Engineer: The target is a bacterial CHRD domain-containing protein, possibly just one domain of it.

Target sequence: MTRAHFCLASFALFCGTAQASILLTANLTNAGENPPTHPTLVSGAPRPASFGTATFLINDAMTSMTFTATIFNIDFTGTQSVDTNDNLVAAHIHAAALVTPTTNAPVVWGFFGSPFNDNNPNDVVITPFASGVGGTISGKWDAPEGNGTTLAAQLPNILSGNSYINFHTNQFGGGEIRGALVVAPEPATCWLIGGAAVALMLRRRRAA

Starting minibinder sequence: MEKLKELKERLSVNERIEIEYSDDHPDFGDDEEILIYDKKTDEMLGAIHAKHVEYPEDAIKKIKEFIKEGKL

Analyst: All structures and binding effects here are computed predictions, not measurements.

Engineer: For the binder mutant Glu33Phe/His49Asn, which way does predicted binding move?

Analyst: Neither way, so the starting design remains the template. Phe33 lies against target Asn104, replacing Glu33's hydrogen bond to it. Asn49 only grazes target Pro35, where His49 rested, but binder His52 picks up that contact.

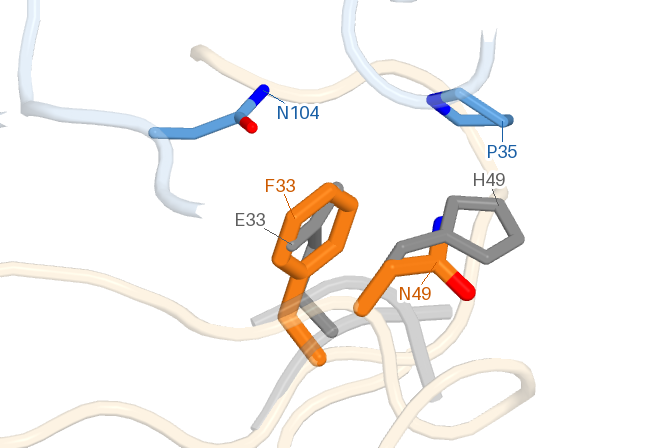
His49Asn and Glu33Phe by target Pro35 and Asn104, with old side chains gray, new ones orange and target residues blue. Only one of the repeated predictions is pictured each time, with dashes for its possible hydrogen bonds; a bond that most other predictions lack is treated as absent in the text.

Engineer: Should I prioritize Leu45Val/Asp58Leu?

Analyst: No, predicted binding falls sharply, with no reliable pose. The template's strand residue Leu45 packs against target Leu98 and pairs backbones with it, while helical Asp58 hydrogen-bonds to target Thr100 and Thr102. Valine has less reach, and leucine's side chain cannot hydrogen-bond; either could matter.

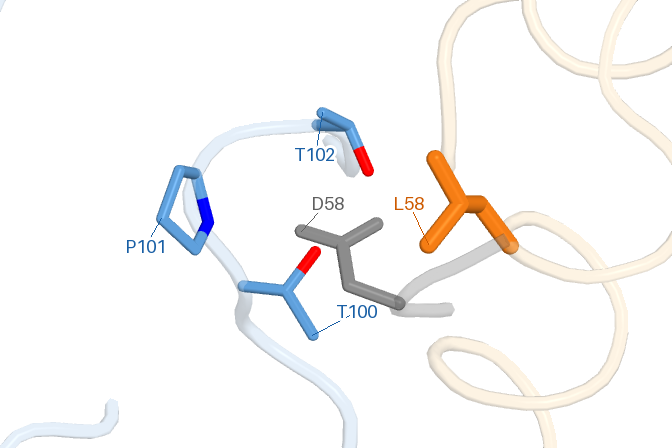
Asp58Leu overlaid on the template's pose, by target Thr100, Pro101 and Thr102.

Engineer: What's the likely effect of Leu45Arg/Phe66Leu?

Analyst: A predicted gain, making this the template. Arg45 rests on target Ala97 and extends the backbone pairing to both Ala97 and Leu98. Helical Leu66 keeps Phe66's contact with target Leu98 but loses Ala97. Binder Leu72 takes up packing on Leu98 as Lys62 gives it up, and Asp58 loses its threonine hydrogen bonds. The extended pairing may help, though neither replacement is isolated.

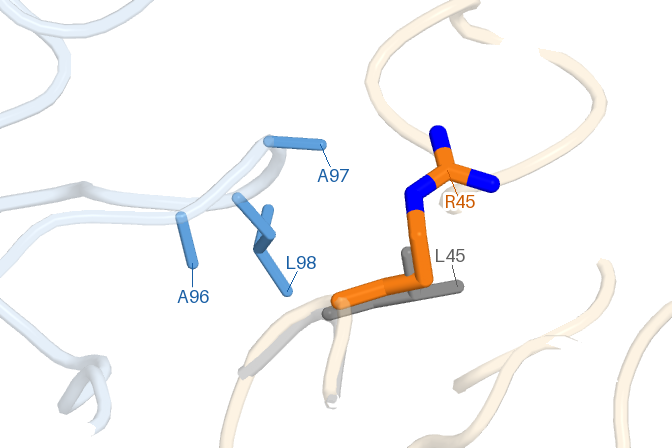
Leu45Arg by target Ala96, Ala97 and Leu98.

Engineer: True or false: Asp27Tyr/Arg45Leu is predicted to bind less tightly than the template.

Analyst: True, predicted binding drops. Tyr27, in a loop, still touches target Pro106 and Val107, but trades Asp27's hydrogen bond to the Val107 backbone for one to target Asn147. Leu45 loses the backbone pairing and merely brushes target Ala96, while binder Leu66 leaves Leu98.

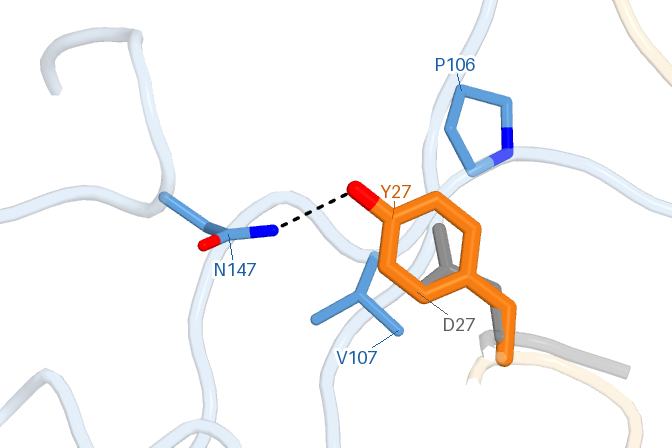
Asp27Tyr by target Pro106, Val107 and Asn147.

Engineer: Which way does Asp27His/Phe28Tyr move predicted binding?

Analyst: Steeply downward, and the model cannot place the binder reliably. Histidine removes the small carboxylate suited to meeting target Val107's backbone. Tyrosine adds a hydroxyl to the ring that sits on target Asn104 and Ala105. Either could unsettle this binder loop.

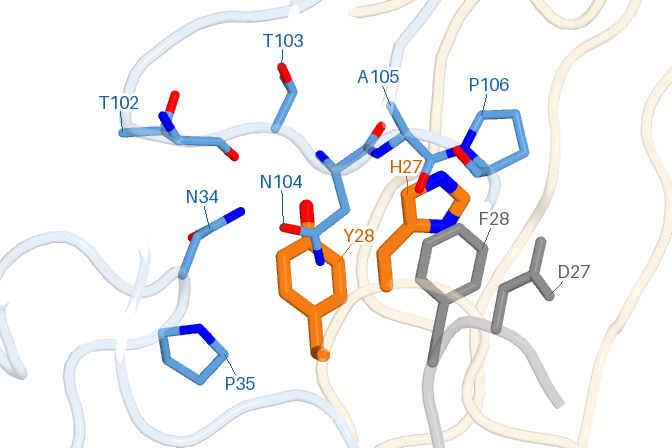
Asp27His and Phe28Tyr overlaid on the template's pose, by target Asn104, Ala105 and Pro106.

Engineer: Is Phe28Tyr/Arg45Leu worth prioritizing?

Analyst: No, computed binding is far weaker and the pose uncertain. This alters both the ring on target Asn104 and Ala105 and the residue paired with target Ala97 and Leu98. Each replacement has appeared in another losing mutant, so blame stays unassigned.

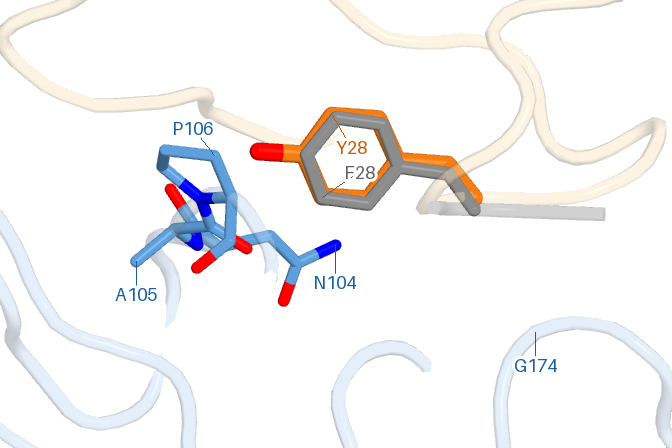
Phe28Tyr by target Asn104, Ala105, Pro106 and Gly174.

Engineer: What should I expect from Phe28Gln/Gly29Val?

Analyst: A large predicted loss, without a dependable pose. Glutamine lacks Phe28's flat face for covering target Asn104 and Ala105. Binder Gly29 only skims target Gly173 and Gly174, but valine could crowd them or restrict the loop's shape.

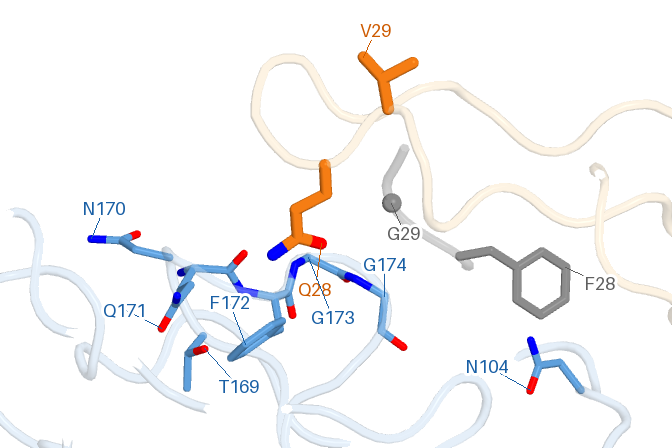
Phe28Gln and Gly29Val overlaid on the template's pose, by target Asn104, Gly173 and Gly174.

Engineer: True or false: Ile36Val/Met44Gln weakens predicted binding.

Analyst: True, predicted binding is much weaker, and no clear pose emerges. Binder Met44, in a loop, lies on target Pro106, whose nonpolar ring may suit methionine better than glutamine. Strand residue Ile36 hardly reaches target Leu98, though shortening it might disturb the binder's own packing.

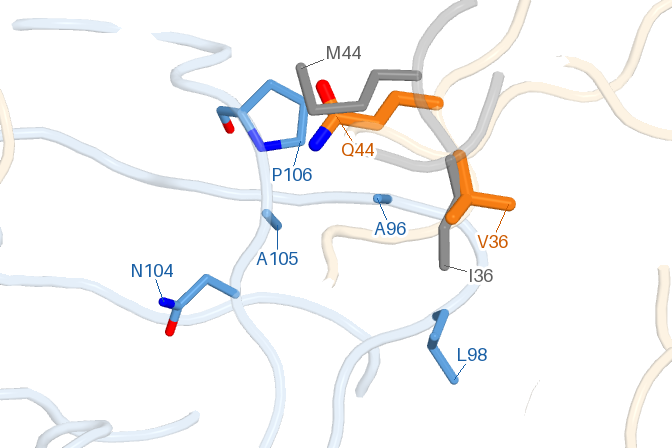
Met44Gln and Ile36Val overlaid on the template's pose, by target Leu98 and Pro106.

Engineer: For Leu66Lys/Leu72Pro, what is the direction of any change?

Analyst: Predicted binding deteriorates greatly, leaving the placement uncertain. Both binder leucines nestle against target Leu98. Lysine brings charge to that greasy patch, and proline shortens and stiffens the terminal residue, so the pair plausibly breaks up a hydrophobic cluster.

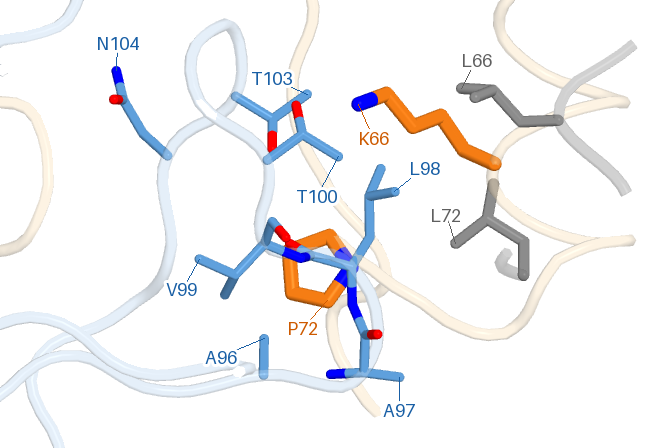
Leu66Lys and Leu72Pro overlaid on the template's pose, by target Ala97, Leu98 and Val99.

Engineer: Should Glu33Phe/Leu66Phe be a priority?

Analyst: Yes, predicted binding rises, and this becomes the template. On its strand, Phe33 again exchanges a hydrogen bond with target Asn104 for packing. The restored Phe66 meets target Leu98, as Leu66 did. Broader aromatic surfaces may fit better, but the credit cannot be divided.

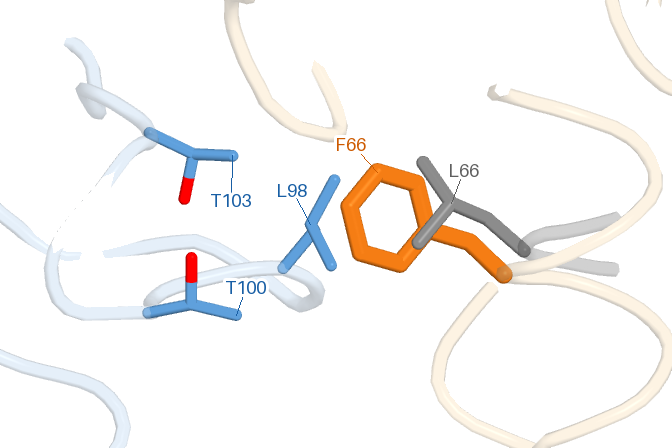
Leu66Phe by target Leu98, Thr100 and Thr103.

Engineer: What's the likely effect of His49Ile/Lys51Val?

Analyst: A large loss in predicted binding. Strand residue Ile49 keeps His49's contact with target Pro35 and adds Asn34, while Val51 loses Lys51's faint touch on Pro35. Those small contact changes don't explain the drop.

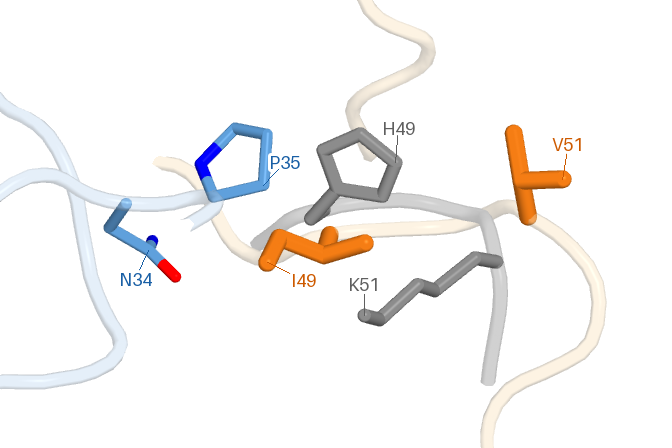
His49Ile and Lys51Val by target Asn34 and Pro35.

Engineer: True or false: Phe28Tyr/Phe33Tyr binds less tightly in the predictions.

Analyst: True, predicted binding falls a long way, with no trustworthy pose. Both template rings lie against target Asn104, and each gains only a hydroxyl. Perhaps those groups lack room or are costly to bury.

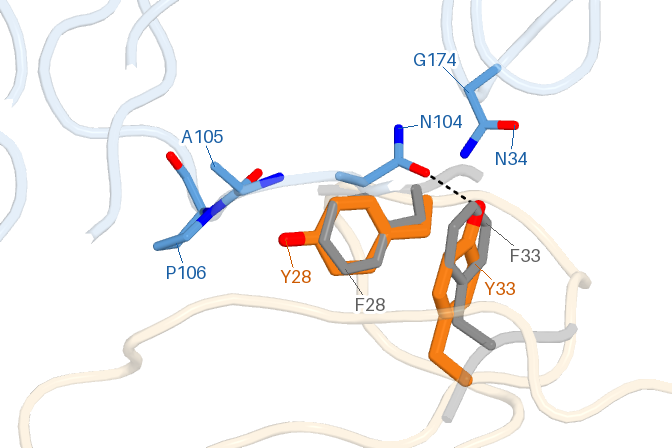
Phe28Tyr and Phe33Tyr by target Asn34, Asn104 and Ala105.

Engineer: Which direction does Asp27Gln/Asp31Glu take?

Analyst: Sharply down in computed binding, and the pose is unresolved. Glutamine is longer than Asp27 and neutral, so it may miss the hydrogen bond to target Val107's backbone. Glutamate lengthens a binder loop residue that only brushes target Pro35, and its share is unknown.

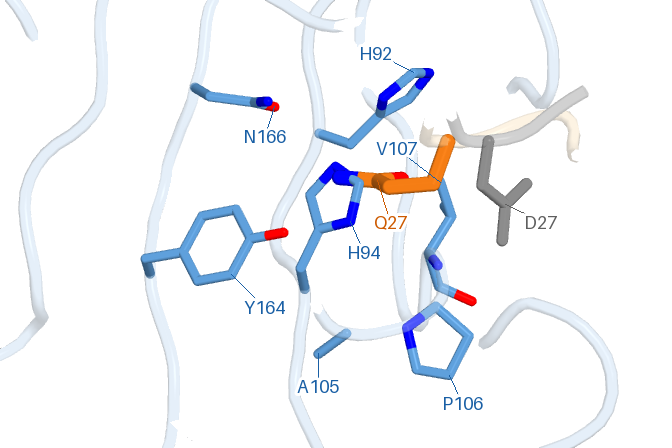
Asp27Gln overlaid on the template's pose, by target Pro106 and Val107.

Engineer: Should I prioritize His49Asn/Glu57Pro?

Analyst: Yes, predicted binding improves, so both enter the template. Asn49 has less contact with target Pro35 than His49 did, while binder Ile48 now rests on target Thr103. Helical position 57 makes no lasting target contact before or after. Proline might steady the binder's shape, but the contacts leave the gain largely unexplained.

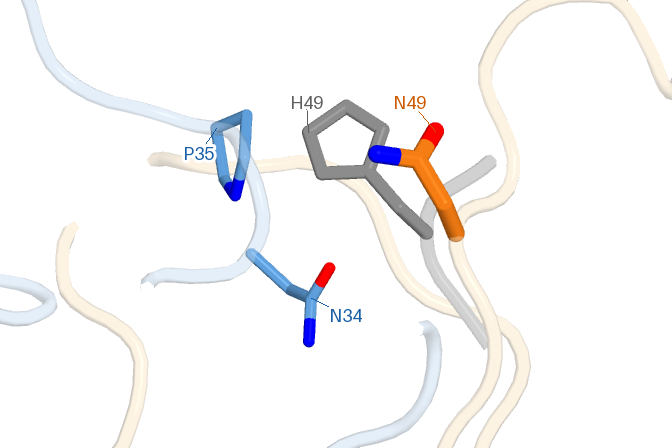
His49Asn by target Asn34 and Pro35.

Engineer: What is Met44Lys/Lys71Arg likely to do?

Analyst: It is predicted to weaken binding greatly, with no settled pose. Lysine puts charge where binder Met44 covers target Pro106. Arginine keeps the charge of loop residue Lys71, but its broader tip may fit poorly beside target Leu98.

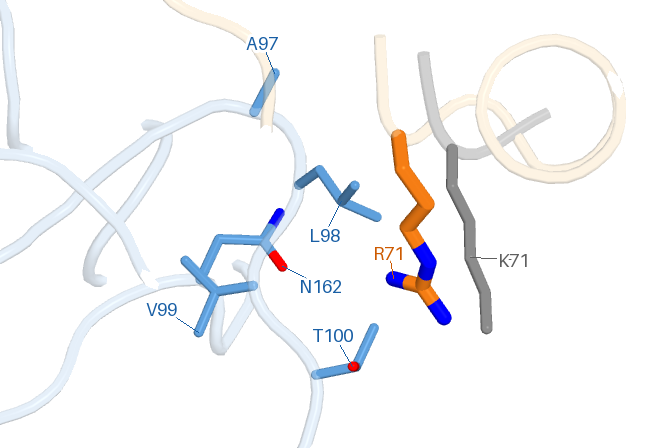
Lys71Arg overlaid on the template's pose, by target Ala97, Leu98 and Val99.

Engineer: True or false: Phe33Tyr/Arg45Leu lowers predicted binding.

Analyst: True, predicted binding is far lower, and the pose shifts. Tyr33 keeps its packing on target Asn104 and adds a hydrogen bond. Leu45 packs and pairs with target Leu98 but loses Ala97. Binder Asp58 regains target Thr102 and Lys62 regains Leu98, while binder Asp31, Ile48 and Lys71 lose target Pro35, Thr103 and Leu98, respectively. The new contacts apparently don't compensate.

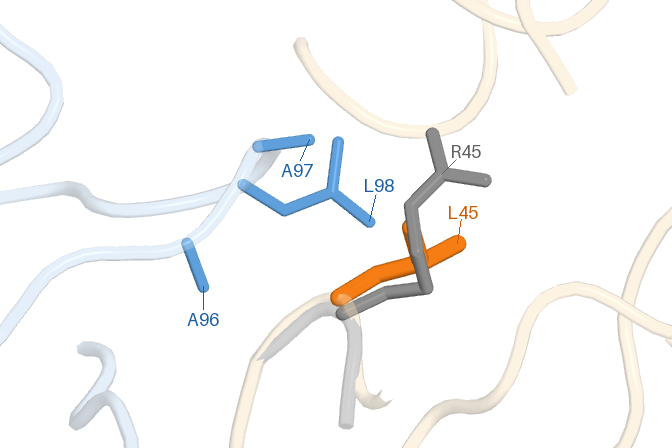
Arg45Leu by target Ala96, Ala97 and Leu98.

Engineer: Which design comes out best overall?

Analyst: The one carrying Glu33Phe/Leu45Arg/His49Asn/Glu57Pro, with position 66 back to phenylalanine. It is predicted to bind far better than the start, with a confidently modelled interface.

Final sequence: MEKLKELKERLSVNERIEIEYSDDHPDFGDDEFILIYDKKTDEMRGAINAKHVEYPPDAIKKIKEFIKEGKL

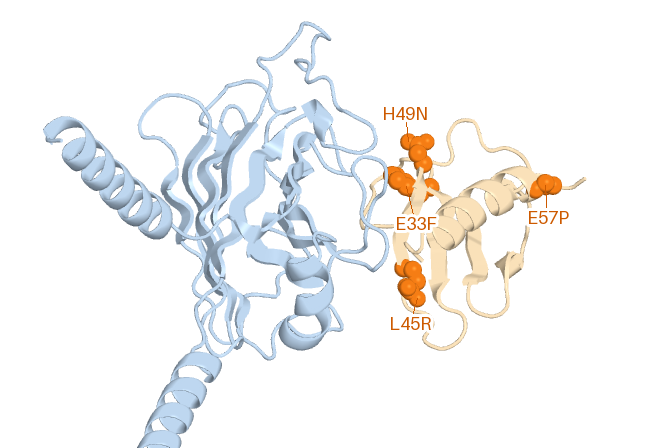
The final complex, with the target pale blue, the binder pale orange and side chains that differ from the start as orange spheres.

Engineer: What does this target want from a binder?

Analyst: The predictions favor a strand that pairs backbones with the target's loops: binder Arg45 with target Ala97 and Leu98, and binder Ala47 with target Asn104. Around target Leu98 they favor nonpolar packing, supplied by binder Phe66, Leu72 and probably Lys71's hydrocarbon stem.

Along target residues 103 to 107, they favor plain aromatic rings at binder positions 28 and 33 against Asn104, methionine at 44 on Pro106, and a short aspartate at 27 for Val107's backbone. Binder Ile48 on target Thr103 and Asp31 on target Pro35 add further contact. Asn49 and Pro57 are worth keeping together, though their role is unclear.

The predictions argue against tyrosine at binder positions 28 or 33, replacing Asp27, polar or charged residues at 44 or 66, and returning to leucine at 45. Every replacement came with a partner, so these preferences are inferred from pairs.